Target, a head decoration protein from Fusobacteriaceae: MASFERKSYTQERGIKRIQGDMKVVLGKEEVTLETYTALAQSKTDGKFYKYVPGDADKGIIIGLYTGDKIVLTAAGKDVLGTITTQAIVGKEDIKGIDFGTDFTAITQLKQSGIIIVDTIDGTEEA

Starting design, a 63-residue minibinder: MSEFEWRMALRYFRRMLRNLKAKFAKKKNPTPEDVEEYIEDMKLLEKAFEENFKEYLRDLAAQ

Structure prediction before any mutation:
Amino acid sequence: MASFERKSYTQERGIKRIQGDMKVVLGKEEVTLETYTALAQSKTDGKFYKYVPGDADKGIIIGLYTGDKIVLTAAGKDVLGTITTQAIVGKEDIKGIDFGTDFTAITQLKQSGIIIVDTIDGTEEA
Amino acid sequence: MSEFEWRMALRYFRRMLRNLKAKFAKKKNPTPEDVEEYIEDMKLLEKAFEENFKEYLRDLAAQ
């Protein structure tokens, strides 16, 4: 049974380290990006878009969006956004990935420099 | 911005640049609108590079 200190330690440090943000060009699309949404770099134009599992163009995760929530439109204009490619995060902190069905996401995040830690949930056991 | 983060930003900048150039080069008969789009994309890429570089230099000077 997980102990109380395990829960407190892990939960309080869900995102343990972000090395900083870098600016990238966000492309046009109909999407809302919440903070820590997984982003991919398009193979067609090199701009950043929301990650789409298995997609030929936007199927490789590069980093996590680190700006404030933003609503993008296909009719709008390209804007600058920020991403991180170096972080230690819990699965619950990341948006735009269903880890139960996308079995490649953890490896892709690690290849970008984002280490996933599983949160030890001792609350329900204690 | 650390030296490692700056090198990563440079890598993604070079990739974006290559992709934007390739996208434009694939246009058989570029219109004036195609040219304007390319210019605007390059301006945004340049702005992203400048902001990243300034942040790197600022942090380097603070060490």
């Amino acid at each position: 049974m997980a102990s109380f200190e395990r829960k407190s330690y892990t939960q309080e440090r869900g995102i343990k380290r972000i090395q900083g943000d870098m600016k990238v060009v966000l492309g046009k699309e109909e999407v809302t990006l919440e903070t820590y949404t997984a982003l991919a770099q398009s193979k067609t134009d090199g701009k950043f878009y929301k990650y789409v599992p298995g997609d030929a163009d936007k199927g490789i995760i590069i980093g996590l969006y680190t700006g404030d929530k933003i609503v993008l439109t296909a009719a709008g204009k390209d804007v600058l956004g920020t991403i991180t490619t170096q972080a230690i995060v819990g699965k619950e902190d990341i948006k735009g990935i269903d880890f139960g069905t996308d079995f490649t996401a953890i490896t892709q995040l690690k290849q970008s420099g984002i280490i996933i830690v599983d949160t030890i949930d001792g609350t329900e056991e204690a | 911005m650390s030296e490692f983060e700056w090198r990563m930003a440079l890598r993604y900048f070079r990739r974006m640049l290559r992709n934007l150039k390739a996208k434009f080069a694939k246009k058989k008969n570029p219109t004036p609108e195609d040219v304007e789009e390319y210019i605007e994309d390059m301006k945004l890429l340049e702005k992203a590079f400048e902001e990243n570089f300034k942040e790197y230099l600022r942090d380097l000077a603070a060490q």

The site lay across the target's strands and neighbouring loops. Target M22, V25, F48, I62 and L80 offered hydrophobic surface, among the polar Q19, Q41 and Q86 and the charged D21, K23, D45, K47 and D78. The binder's first helix reached from target Q19 and Q86 to the loop at target D45, while its second helix lay against target K23, V25 and L80. Below, target residues are always labelled as such, and all others belong to the binder.

Every structure was computed, and every reported effect rests on a prediction of interface quality rather than a measurement.

## Step 1: positions 51 and 52

The substitutions were E to N at position 51 and N to K at position 52, in the second helix. E51 had only grazed target K23 and L80, whereas N52 had rested against target M22 and K23 and hydrogen-bonded to the latter's backbone. Carrying both, the modelled complex appeared less stable than the starting one. No reliable pose emerged, possibly because lysine could not reproduce the short amide's backbone bond.

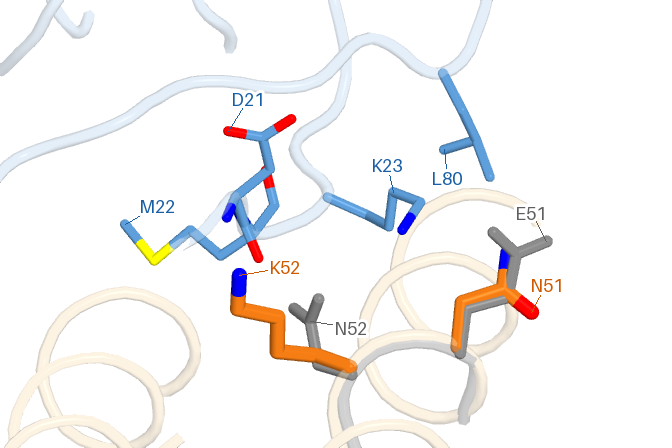
N to K at position 52 and E to N at position 51, overlaid on the earlier pose, with old side chains gray, new ones orange and target D21, M22, K23 and L80 blue. In every panel, a dashed line is a polar contact in that particular model; the discussion ignores those that don't recur across predictions.

## Step 2: position 51

E to F at position 51 changed the same loosely engaged glutamate. Taken alone, this variant was predicted to bind about as tightly as the starting design. F51 lay against target K23, but binder K47 lost its contact with target L80, so gain and loss may have cancelled. The substitution was not kept.

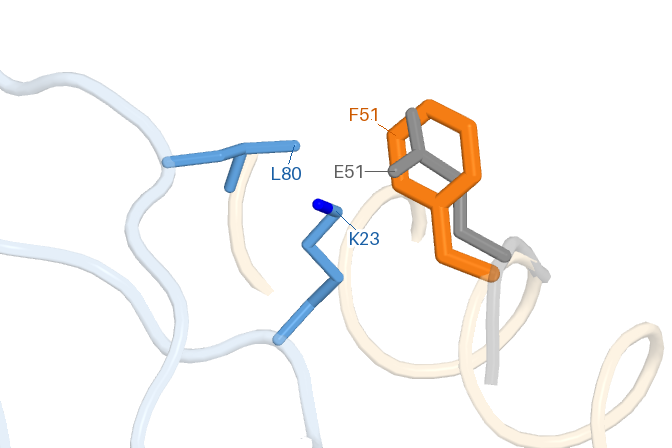
E to F at position 51, beside target K23 and L80.

## Step 3: position 8

M to F at position 8 replaced a first-helix residue that had just brushed target M22. With the starting design as the baseline, the substitution lowered predicted affinity. The binder's placement became uncertain, perhaps because a rigid ring needed more room than the flexible methionine.

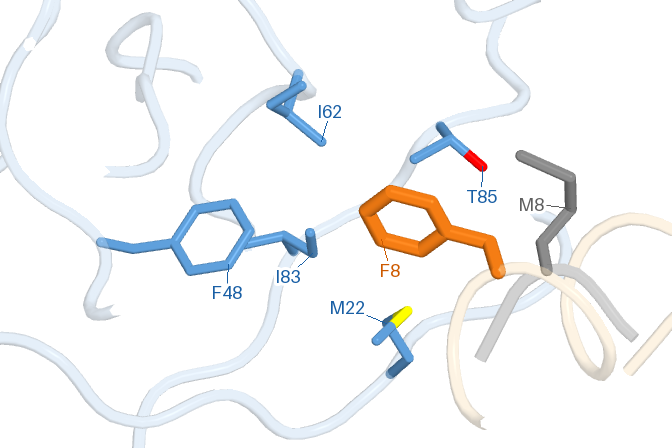
M to F at position 8, with target M22, F48, I62, I83 and T85.

## Step 4: positions 9, 12 and 23

The first helix received A to Y at position 9, Y to V at position 12 and K to Q at position 23. A9 had touched target M22, Y12 target M22 and I62, and K23 target D45. With all three, the computed complex looked less stable than the starting one and had no dependable pose. Tyrosine may have crowded position 9, or valine fallen short at position 12, but the effects could not be separated.

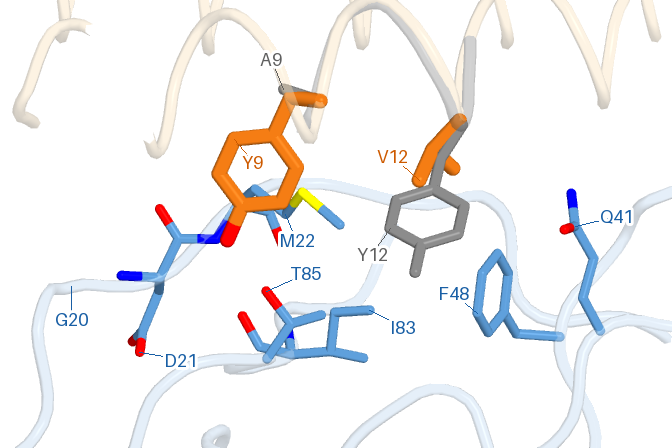
Y to V at position 12 and A to Y at position 9, overlaid on the earlier pose near target M22, Q41 and F48.

## Step 5: position 16

M to L at position 16 altered a first-helix residue nestled against target V25, G46 and F48. On its own, this variant was expected to bind less tightly than the starting design. It could not be placed with confidence. Both residues are hydrophobic, so methionine's longer, unbranched shape probably mattered.

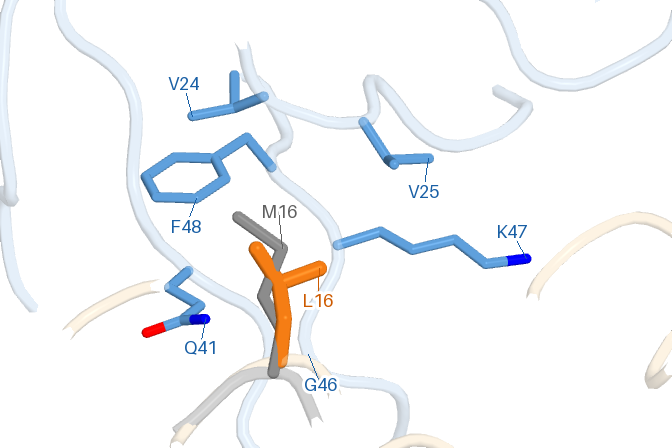
M to L at position 16, with target V25, G46, K47 and F48.

## Step 6: positions 4 and 44

F to M at position 4 came with L to D at position 44. F4, in the first helix, had leaned on target Q86, and L44, in the second, on target V25, D78 and L80. Relative to the starting design, the pair reduced predicted affinity, leaving no trustworthy pose. Aspartate was the likelier cause, since it would put a negative charge beside target D78 and against hydrophobic side chains.

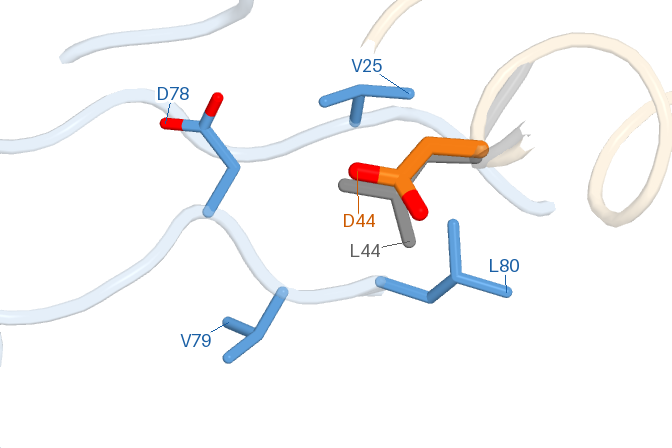
L to D at position 44, overlaid on the earlier pose near target V25, D78 and L80.

## Step 7: position 48

A to W at position 48 replaced a second-helix alanine that had sat against target K23. Carrying tryptophan, the modelled complex appeared less stable than the starting one. Its arrangement was unresolved, and the helix may have run too close to the target here to admit a large ring.

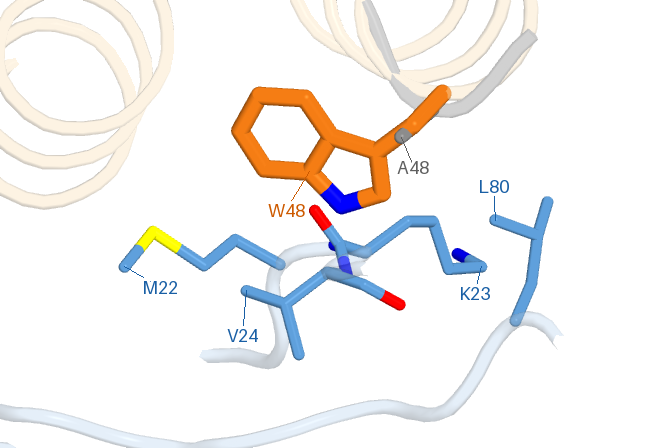
A to W at position 48, overlaid on the earlier pose near target M22, K23, V24 and L80.

## Step 8: positions 5 and 12

The first helix received E to Q at position 5 and Y to L at position 12. E5 had touched target Q19 and hydrogen-bonded to the backbone of target G20, while Y12 had lain on target M22 and I62. This variant was predicted to bind far more tightly than the starting design and became the best design so far.

Q5 hydrogen-bonded to the backbone of target Q19. L12 settled against target F48 and I62 and made a backbone hydrogen bond with target Q41, and M8 now rested on target M22. Leucine may have let the helix seat more closely, and glutamine removed a charge near an acidic loop, but neither was tested alone.

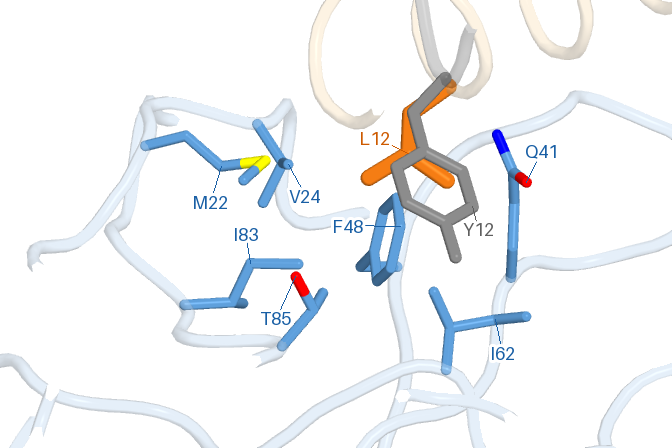
Y to L at position 12, with target M22, Q41, F48 and I62.

## Step 9: position 53

F to E at position 53 changed a second-helix residue with no lasting target contact. With the best design so far as the baseline, it lowered predicted affinity. E53 made no lasting contact either, so the contacts did not explain the result.

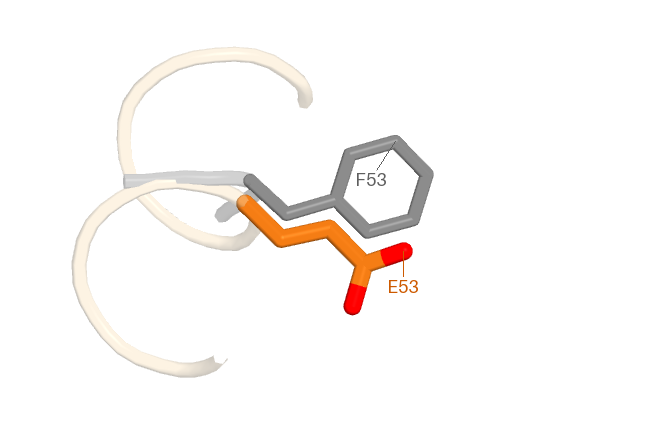
F to E at position 53, with no target residue near enough to show.

## Step 10: position 15

R to N at position 15 shortened a first-helix residue that had both leaned on target Q41 and hydrogen-bonded to it. Carrying asparagine, the modelled complex appeared more stable than that of the best design so far, and the substitution was kept. N15 retained the hydrogen bond, perhaps at a lower cost than immobilising a long, charged arginine.

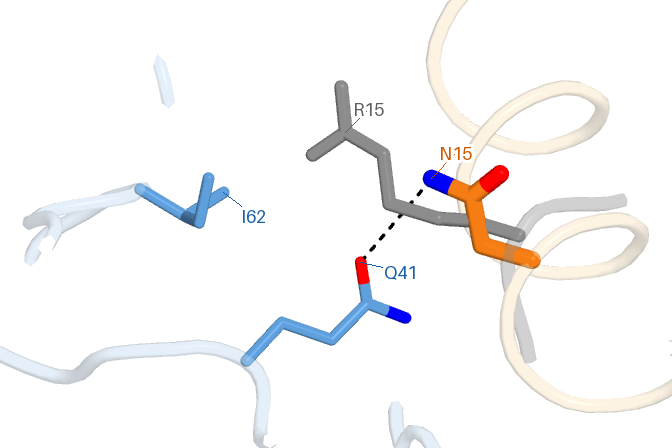
R to N at position 15, with target Q41 and I62.

## Step 11: positions 8, 37 and 41

This step combined M to H at position 8, E to S at position 37 and D to M at position 41. M8 had touched target M22. In the second helix, E37 had no persistent contact, and D41 had formed a salt bridge with target K47, near the like-charged target D78. The variant was expected to bind far less tightly than the best design so far. No reliable pose was found. Losing the salt bridge and making position 8 more polar could both have contributed.

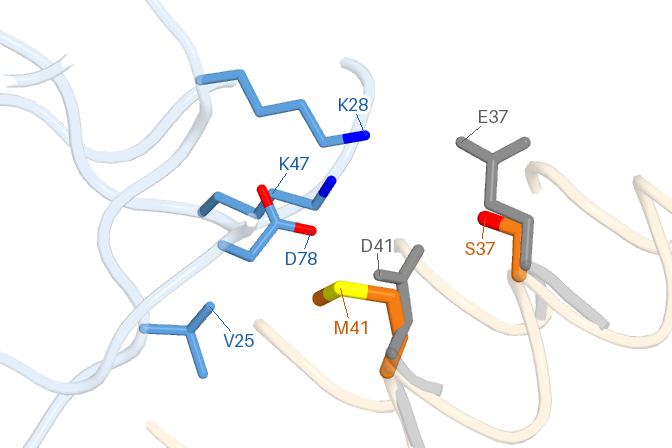
D to M at position 41 and E to S at position 37, with target V25, K28, K47 and D78.

## Step 12: positions 9 and 45

A to L at position 9 accompanied L to Y at position 45. A9 had contacted target M22, and L45, in the second helix, had skimmed target V25. Against the best design so far, the pair sharply lowered predicted affinity. Both contacts survived, but M1 parted from target M22, A48 from target K23, and N15 lost its bond to target Q41. The added bulk may have shifted the helices.

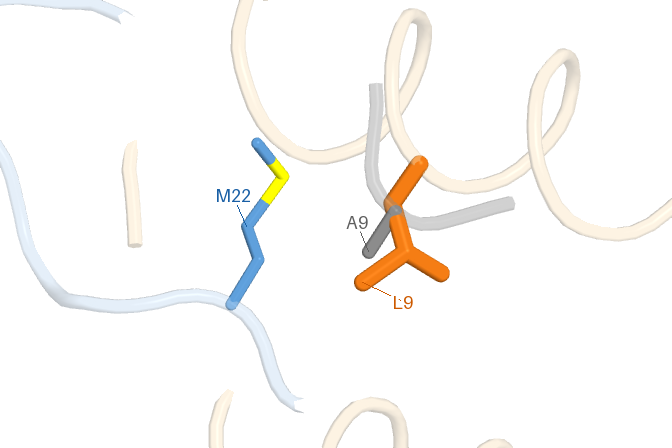
A to L at position 9, beside target M22.

## Step 13: positions 1, 8 and 44

The substitutions were M to H at position 1, M to L at position 8 and L to S at position 44. The terminal M1 and M8 had both met target M22, and L44 had covered target V25, D78 and L80. Carrying all three, the computed complex appeared far less stable than that of the best design so far, with no settled pose. Lost hydrophobic contact was a plausible cause, particularly at position 44, which had also turned polar in step 6.

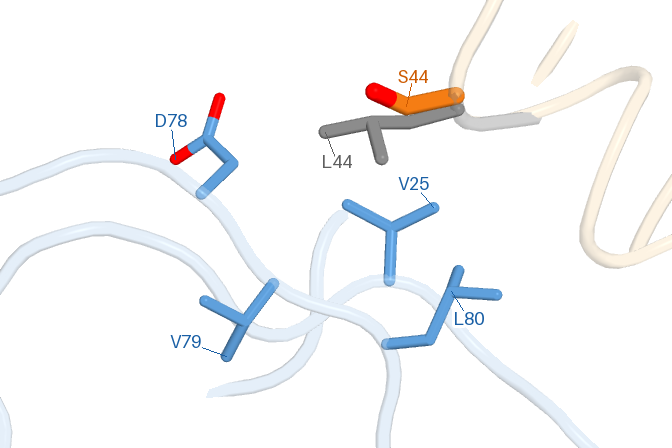
L to S at position 44, overlaid on the earlier pose near target V25, D78 and L80.

## Step 14: positions 5 and 16

Q to F at position 5 was paired with M to I at position 16. Q5 had bonded to the backbone of target Q19, and M16 had lain against target V25, G46 and K47. This variant was predicted to bind much less tightly than the best design so far and could not be placed reliably. Phenylalanine's side chain cannot make that hydrogen bond, and isoleucine is branched like the leucine of step 5, so either could have been responsible.

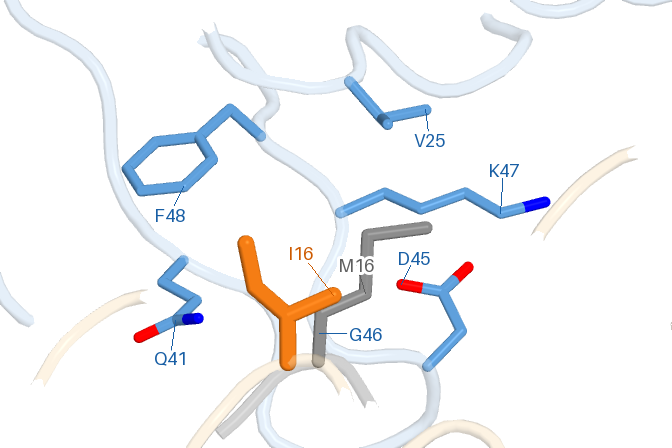
M to I at position 16, with target V25, G46, K47 and F48.

## Step 15: position 48

A to Y at position 48 changed the alanine facing target K23. With the best design so far as the baseline, it greatly lowered predicted affinity, and the pose was uncertain. Together with step 7, this suggested too little room for an aromatic side chain.

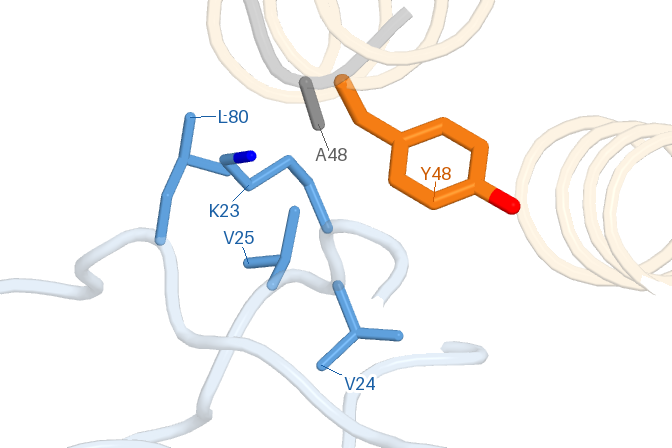
A to Y at position 48, with target K23, V24, V25 and L80.

## Step 16: positions 37 and 55

The second helix received E to Q at position 37 and E to P at position 55. E37 had no regular target partner, while E55 had formed a salt bridge with target K23, close to the like-charged target D21. With both, the modelled complex looked far less stable than that of the best design so far and lacked a dependable pose. Proline was the likelier cause, since it removes the charge and tends to break helices.

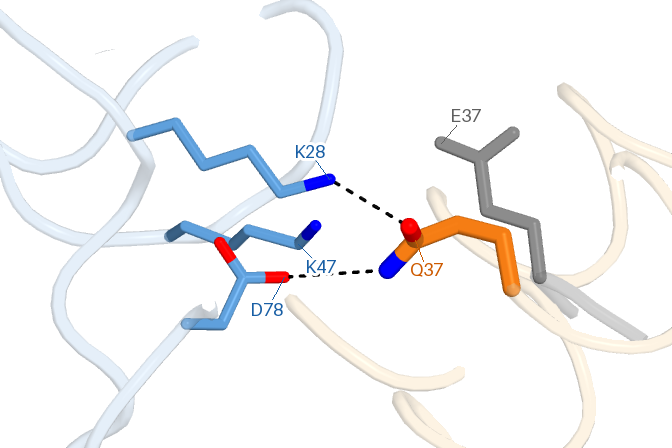
E to Q at position 37, with target K28, K47 and D78.

## Step 17: positions 4, 19 and 35

This step made F to M at position 4, N to A at position 19 and V to I at position 35. In the first helix, F4 had rested on target Q86 and N19 on target T44, D45 and G46. V35, in the second, had no lasting target contact. The variant was predicted to bind far more tightly than the best design so far, and all three substitutions were kept.

M4 only grazed target Q86, A19 touched just target D45, I35 had no steady partner, and A9 lost contact with target M22. These sparser contacts did not explain the gain. Alanine may have steadied the helix or eased its fit against the loop, but its effect was not isolated.

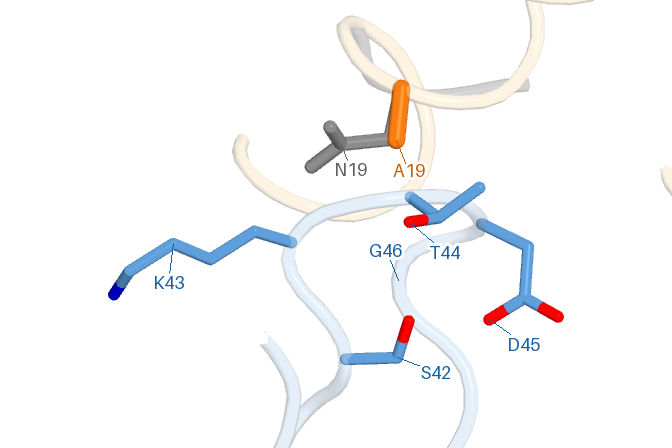
N to A at position 19, with target T44, D45 and G46.

## The resulting design

Step 17 gave the overall best design: MSEMQWRMALRLFRNMLRALKAKFAKKKNPTPEDIEEYIEDMKLLEKAFEENFKEYLRDLAAQ

It differed from the start in carrying M4, Q5, L12, N15, A19 and I35. Its interface was modelled with confidence, and its predicted binding was far better than the starting design's.

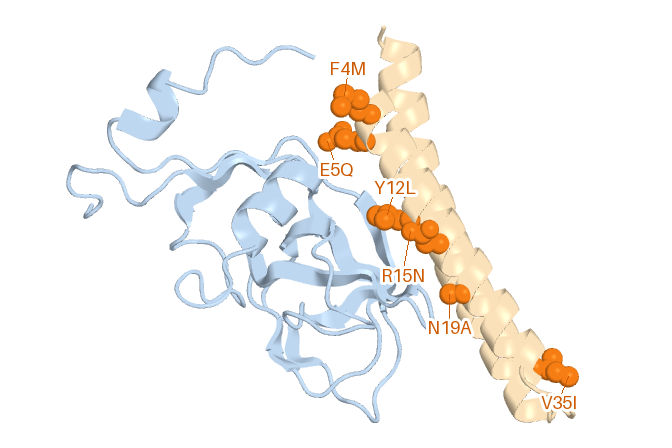
The whole final complex, with the target pale blue, the binder pale orange and side chains that differ from the start as orange spheres.

## What the predictions favored

On the first helix, the predictions favored non-aromatic hydrophobic side chains: M8 on target M22, L12 on target F48 and I62, and an unbranched M16 against target V25, G46 and K47. Neutral amides flanked them, with Q5 bonding to target Q19 and Q86 and N15 to target Q41, while a small A19 faced target D45. Of the retained substitutions, only N15 was tested alone.

On the second helix, they favored a hydrophobic L44 against target V25 and L80, a small A48, and N52 bonding to the backbone of target K23. Acidic residues met the target's lysines in the final complex, D41 pairing with target K47 and E51 with target K23, although position 51 had tolerated phenylalanine.

Single substitutions argued against aromatic rings at positions 8 and 48, leucine at position 16 and glutamate at position 53. Less directly, combined substitutions argued against bulk at position 9, polar residues at position 44, proline at position 55, and giving up D41 or N52.